User: The target is a thioredoxin family protein from Bacillales.

Target sequence: MNEWTKEQFLKRLEKGDSGTLYLYTPLCGTCKVAGKMVEVLHEMFPKLSMGKADVNYLPDLAGKFQIESVPCLLLFKNGEVIEKIYAFYSVPFLYEKLTSL

Starting minibinder: SAELRARVAGMSSRAVGIQVGLVAEDLPPEARRELRALSEAKKKEFEVQYFEAWFRLRDRGELTHETLARALEEIIAEVQ

This is the structural model for those sequences.
């Protein structure tokens, strides 16, 4: 799954894309398992725009969307951020979330 | 549909292994040992049955981590 810059993420929103941005930090212990779940979903949803980013390099975006912790999964639909998920729970849980995009 | 299931069944071995591993953490130790001991041919049979169970559970509105764990345990016993 590709690492995105702020500009790459914003360009996908401008295009009207639907998908996810996975936000993490390298020192986040729970991000290892969360990242694995998102990797599985990336292969299940090949048509969604899915990327990841180290939130330390995205202070403006973290402020704009009020990112309070990592791991965080931002869901966007038709170019608009529609949901922030902090509690990932399971791949089936996230799978059902992504089927609506 | 069979086409959608075929696309998911074509997932990389890495992604399949990650998903199975997340569910297998809830299995009893004996079942986990049996899963790790599967031959390559039996692993292929297992993976087909696992994603068939995934889509069957989803079509019924029953797809959860817990129902996948029960299905995984049954499939391991059957593939033996």
């Amino acid at each position: 799954m590709n690492e995105w810059t702020k500009e790459q993420f914003l360009k996908r929103l401008e295009k009207g894309d639907s998908g996810t941005l996975y936000l993490y930090t390298p020192l986040c212990g729970t991000c290892k398992v969360a990242g694995k779940m998102v990797e599985v979903l990336h292969e299940m949803f090949p048509k969604l725009s899915m990327g990841k980013a180290d939130v330390n390099y995205l202070p403006d975006l973290a402020g704009k969307f009020q990112i309070e912790s990592v791991p965080c999964l931002l869901l966007f639909k038709n170019g608009e951020v529609i949901e922030k998920i902090y509690a990932f729970y399971s791949v089936p849980f996230l799978y059902e979330k992504l089927t609506s995009l | 549909s069979a086409e959608l299931r075929a696309r998911v069944a074509g997932m990389s071995s890495r992604a399949v292994g990650i998903q199975v591993g997340l569910v297998a953490e809830d299995l009893p130790p004996e079942a986990r040992r049996e899963l790790r001991a599967l031959s390559e041919a039996k692993k292929k049979e297992f993976e087909v049955q696992y994603f068939e169970a995934w889509f069957r559970l989803r079509d019924r509105g029953e797809l959860t981590h817990e129902t996948l764990a029960r299905a995984l345990e049954e499939i391991i016993a059957e593939v033996q």

Model: All structures and binding effects here are predictions, so experiments might show something different.

User: Would W54L+R58M help or hurt the interaction?

Model: It is predicted to hurt badly. Binder Trp54 rests against target Met44, Pro92 and Tyr95, while Arg58, also on helix 4, meets target Tyr95 and forms a salt bridge with Glu96. The candidate has no reliable pose, perhaps because it gives up both a broad ring and a charge pair.

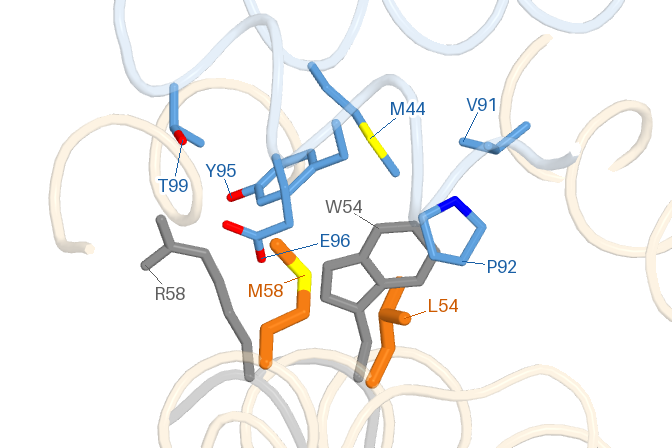
W54L+R58M overlaid on the starting pose near target Met44, Pro92, Tyr95 and Glu96, with old side chains gray, new ones orange and target residues blue. Only one of the repeated predictions is pictured each time, with dashes for its possible hydrogen bonds; the discussion ignores those that don't recur across predictions.

User: How does predicted affinity change with R14L+I18L+R58K?

Model: Predicted affinity falls sharply. On binder helix 2, Arg14 pairs with target Glu39, and Ile18 lies against target Lys36 and Val40. Leucine cannot keep that salt bridge, but with three swaps and no dependable pose, the cause is uncertain.

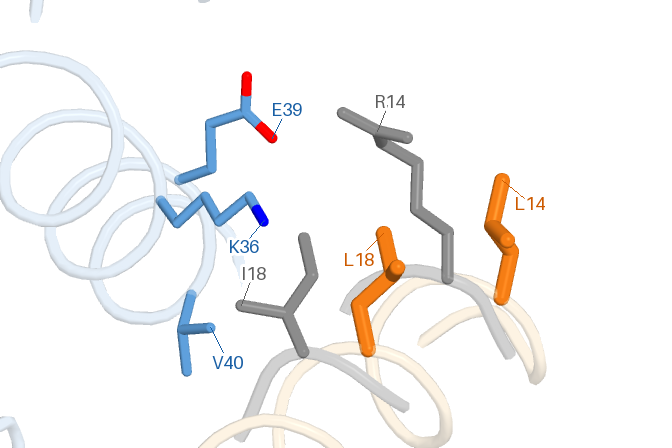
I18L and R14L overlaid on the starting pose near target Lys36, Glu39 and Val40.

User: Would I18L+Q19H disrupt binding?

Model: Yes, modelled binding is severely disrupted. Binder Ile18 and Gln19 both touch target Val40, and Gln19 also reaches target Val91. The candidate cannot be placed reliably; its new shapes may fit these valines poorly.

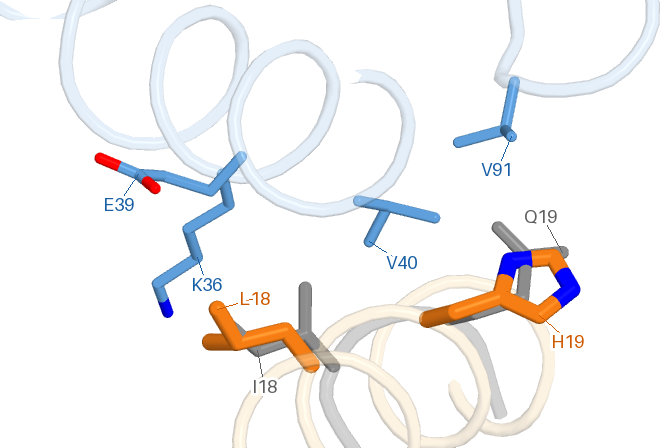
I18L+Q19H beside target Lys36, Glu39, Val40 and Val91.

User: Does M11D+R58Y help or hurt?

Model: It hurts greatly in the prediction, leaving no trustworthy pose. Binder Met11, in a loop, lies against target Glu43 and Met44. Aspartate there could repel Glu43, while tyrosine cannot replace binder Arg58's salt bridge.

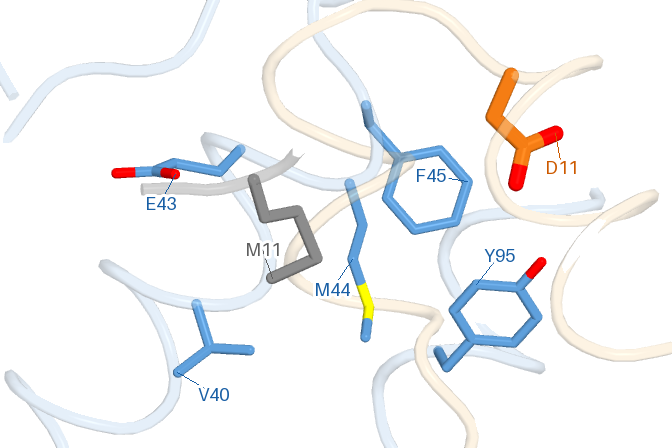
M11D overlaid on the starting pose near target Glu43 and Met44.

User: Describe the change in predicted affinity from P28G+F51M.

Model: Predicted affinity rises, and this candidate becomes the baseline. Binder loop position 28 has no lasting target contact before or after, and position 51 on helix 4 only grazes target Met44 either way. Binder Met11 even loses its contact with target Glu43, so the contacts do not explain the gain.

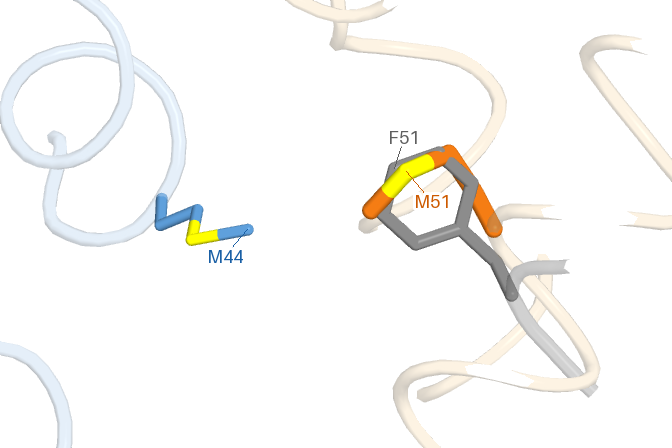
F51M beside target Met44.

User: Would R7Y+M11I disrupt binding?

Model: Yes, a large loss is predicted. In the baseline, binder Arg7 on helix 1 hydrogen-bonds to the backbone of target Met44, a residue that binder Met11 also touches. No clear pose emerges afterward; the stiffer replacements may fit this spot less easily.

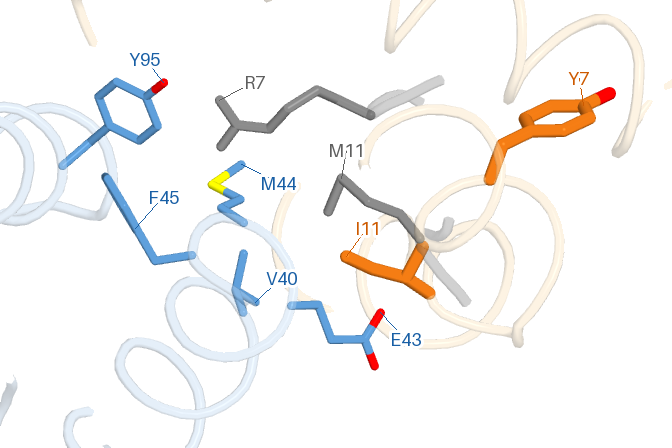
R7Y+M11I overlaid on the baseline pose near target Glu43, Met44 and Tyr95.

User: Would I18E+W54F help or hurt?

Model: It is expected to hurt considerably. Binder Glu18 keeps isoleucine's contact with target Lys36 but loses Val40, plausibly because a carboxylate suits valine poorly. Binder Phe54 still meets target Met44 and Tyr95 but trades Pro92 for Val91. Either swap could be responsible.

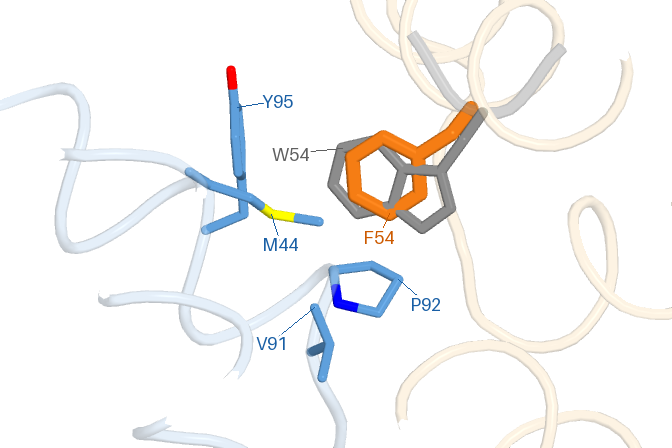
W54F beside target Met44, Val91, Pro92 and Tyr95.

User: What happens to predicted affinity with L22K+F55E?

Model: Predicted affinity drops steeply. Binder Leu22 on helix 2 covers target Met37, and binder Phe55 on helix 4 covers target Met44 and Tyr95. The candidate lacks a convincing pose, probably because burying charges against these largely nonpolar residues is costly.

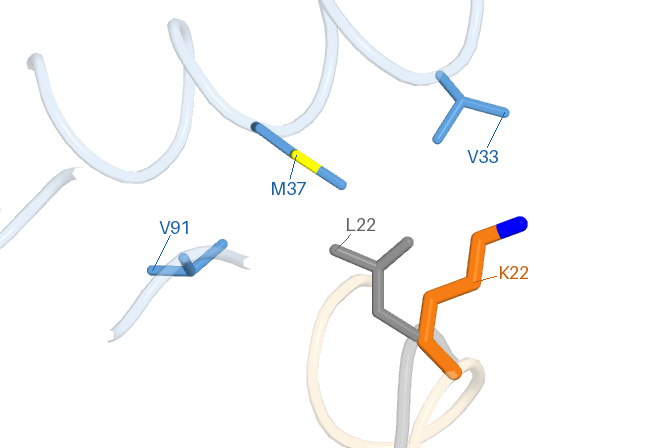
L22K overlaid on the baseline pose near target Val33, Met37 and Val91.

User: Does R14P+L68P disrupt binding?

Model: Yes, computed binding suffers heavily, and placement becomes uncertain. In the baseline, binder Arg14 only brushes target Glu39, as binder Leu68 does target Pro92. With so little contact at stake, proline may instead be distorting binder helices 2 and 5.

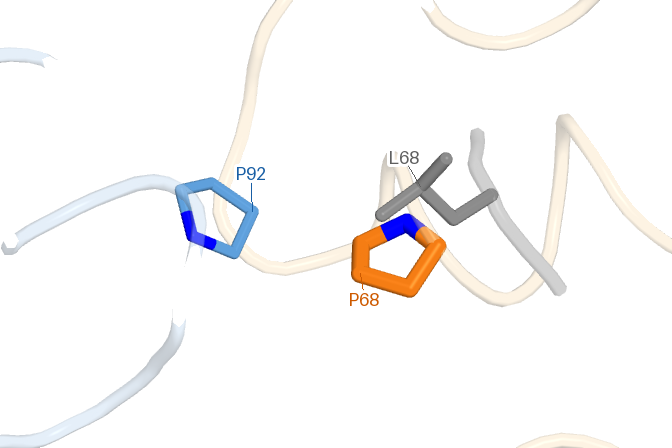
L68P overlaid on the baseline pose near target Pro92.

User: Would A15H+M51V help or hurt?

Model: It is predicted to hurt a great deal, with no reliable pose. Binder Ala15 on helix 2 sits against target Glu43, where histidine may lack room. Binder Met51 only skims target Met44, but valine could weaken its helix.

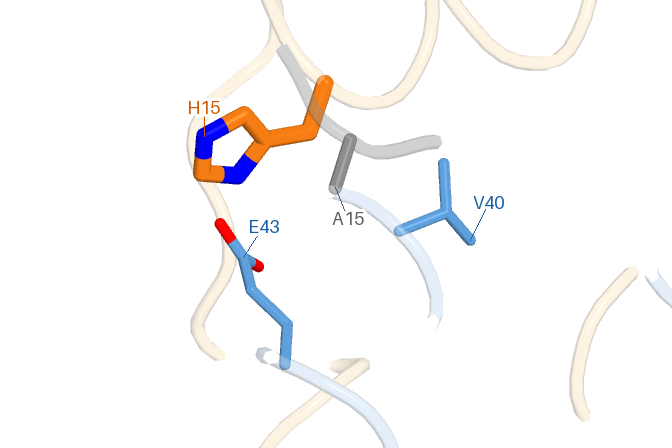
A15H overlaid on the baseline pose near target Val40 and Glu43.

User: How does R7L+M11L+I18F change predicted affinity?

Model: Predicted affinity rises sharply, making this the baseline. Binder Leu7 replaces arginine's hydrogen bond with packing against target Met44 and Tyr95. Binder Leu11 keeps target Met44 and adds Glu43, while binder Phe18 keeps target Lys36 and exchanges Val40 for Glu39.

The binder also repositions: its Tyr50 and Met51 reach target Pro92, and Met51 settles against target Met44. Binder Trp54 leaves target Met44 and Tyr95, and binder Arg58 leaves Tyr95 too. Better nonpolar packing may explain the gain, though no single swap can be credited.

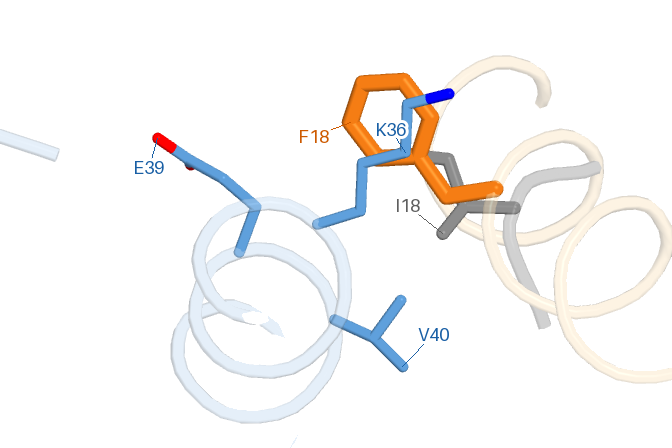
I18F beside target Lys36, Glu39 and Val40.

User: Would F18I+Q19F disrupt binding?

Model: No, it enhances predicted binding and becomes the baseline. Restored binder Ile18 keeps target Lys36 and returns from Glu39 to Val40. Binder Gln19 touches only target Val91 beforehand, whereas Phe19 spans target Val40, Met44 and Val91. The ring seems well suited to this hydrophobic patch, although either swap may contribute.

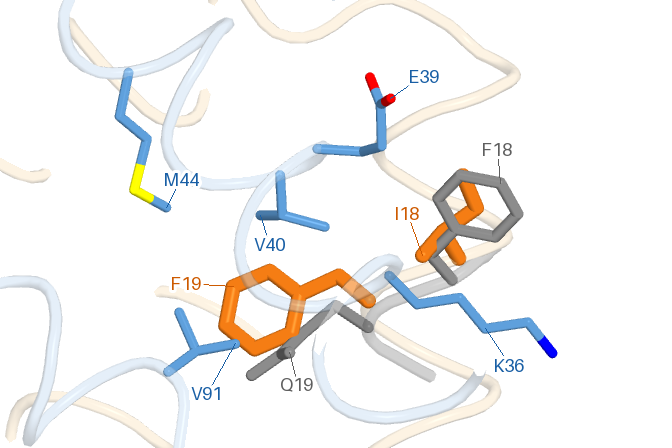
F18I+Q19F beside target Lys36, Val40, Met44 and Val91.

User: Does L7R+V8I help or hurt?

Model: It hurts modelled binding badly. Binder Leu7 rests on target Tyr95, which Arg7 scarcely reaches, and binder Ile8 loses valine's faint touch on target Met44. The pose moves, bringing binder Phe55 onto target Met44 and binder Arg58 onto target Tyr95. Meanwhile, binder Leu4, Arg14 and Tyr50 lose target Tyr95, Glu39 and Pro92, respectively. Helix 1 appears to lose its hold.

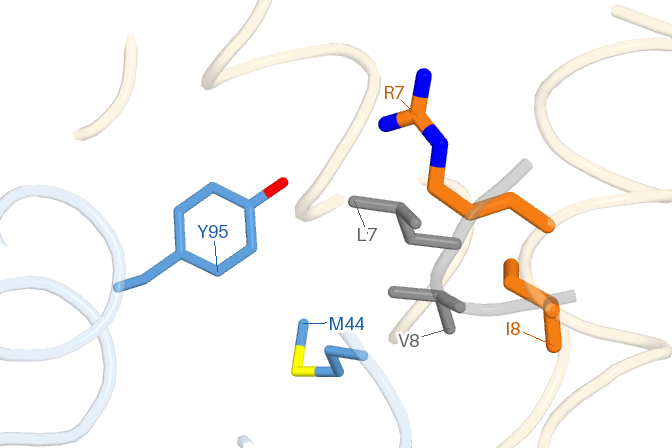
L7R+V8I beside target Met44 and Tyr95.

User: Describe the change in predicted affinity from L7R+V8I+L35V.

Model: Predicted affinity falls far below the baseline. Binder Arg7 and Ile8 make no stable target contact, and position 35 on helix 3 has none with either residue. The shifted binder gains some packing, including its Leu22 on target Val91, but its Leu4, Arg14 and Ile18 lose target Tyr95, Glu39 and Lys36, respectively.

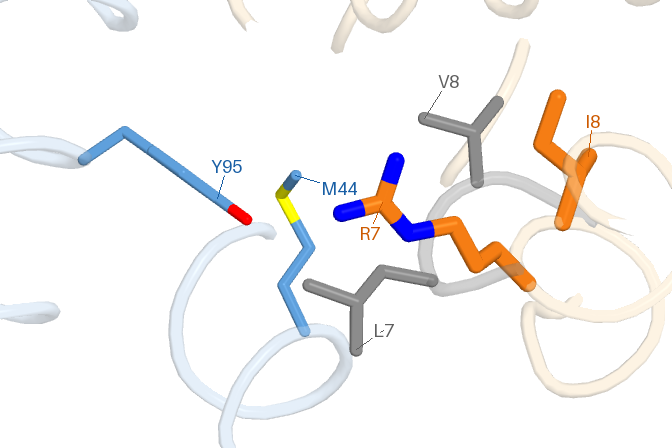
L7R and V8I near target Met44 and Tyr95.

User: Would S12R+R14H+A15L disrupt binding?

Model: Yes, severe disruption is predicted, with no dependable pose. Binder loop residue Ser12 hydrogen-bonds to target Glu43 through backbone and side chain, binder Ala15 nestles against that glutamate, and binder Arg14 pairs with target Glu39. Larger residues at 12 and 15 may crowd the site, while histidine probably forfeits the salt bridge.

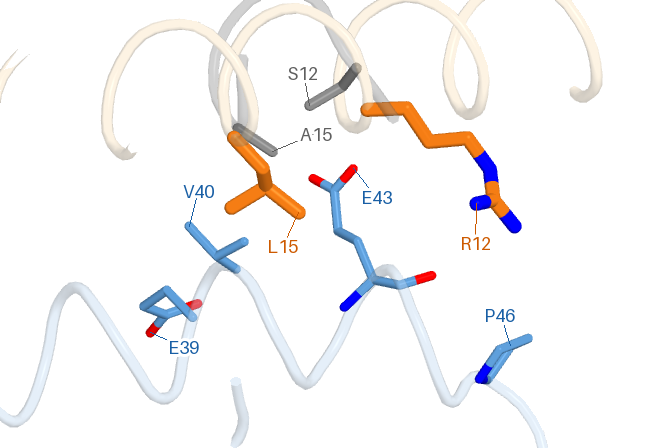
A15L and S12R overlaid on the baseline pose near target Glu39, Val40 and Glu43.

User: Would L7R+V8I+A37R help or hurt?

Model: It is expected to hurt greatly. Binder positions 7 and 8 lose their contacts, and position 37 on helix 3 has no steady partner either way. In the altered pose, helix 4 gains packing on target Met44 and Tyr95, but binder Leu4, Arg14 and Leu22 lose target Tyr95, Glu39 and Lys36, respectively. The recurring L7R+V8I pair is the likely cause, though its two swaps are never separated.

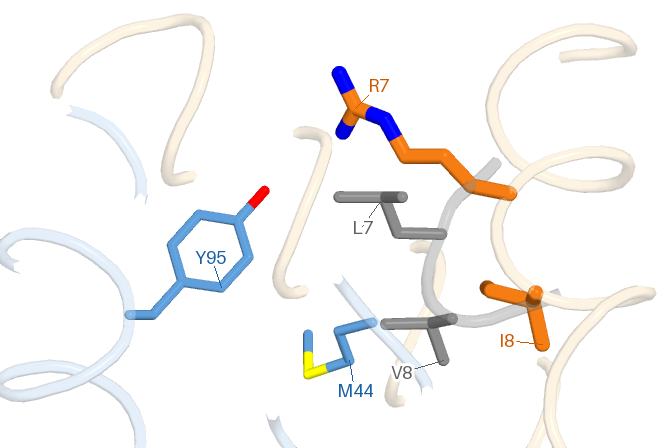
L7R and V8I alongside target Met44 and Tyr95.

User: Which design comes out best, and what does this target want?

Model: The best is the baseline reached with F18I+Q19F. It carries R7L+M11L+Q19F+P28G+F51M relative to the start and is predicted to bind far better, with a confidently modelled interface.

Final sequence: SAELRALVAGLSSRAVGIFVGLVAEDLGPEARRELRALSEAKKKEFEVQYMEAWFRLRDRGELTHETLARALEEIIAEVQ

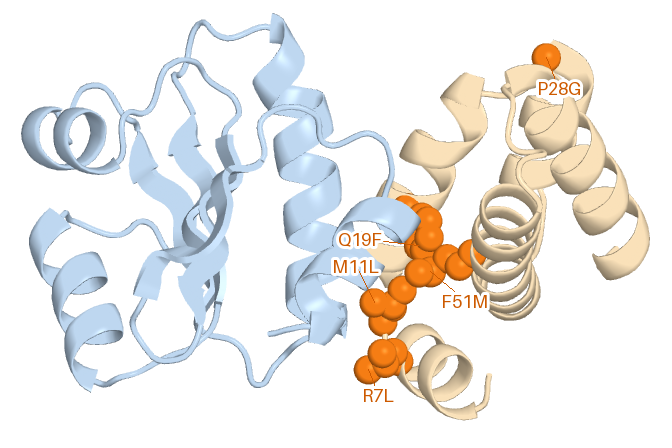
The final complex, with the target pale blue, the binder pale orange and side chains that differ from the start as orange spheres.

The predictions favor hydrophobic cover over target Val40, Met44, Val91, Pro92 and Tyr95. The binder supplies it through leucines at 4, 7 and 11, methionine at 51, and aromatic rings at 19, 50, 54 and 55. Its Ile18 and Leu22 extend that cover to target Lys36 and Met37.

Around this patch, they favor partners for the target's glutamates: binder Ser12 and a small Ala15 at target Glu43, binder Arg14 at target Glu39, and binder Arg58 at target Glu96.

Since every candidate combines swaps, the warnings are inferences. In the binder, the predictions disfavor charges at 11, 18, 22 and 55, bulk at 12 and 15, prolines within helices, loss of the salt-bridging arginines, and Arg7 together with Ile8.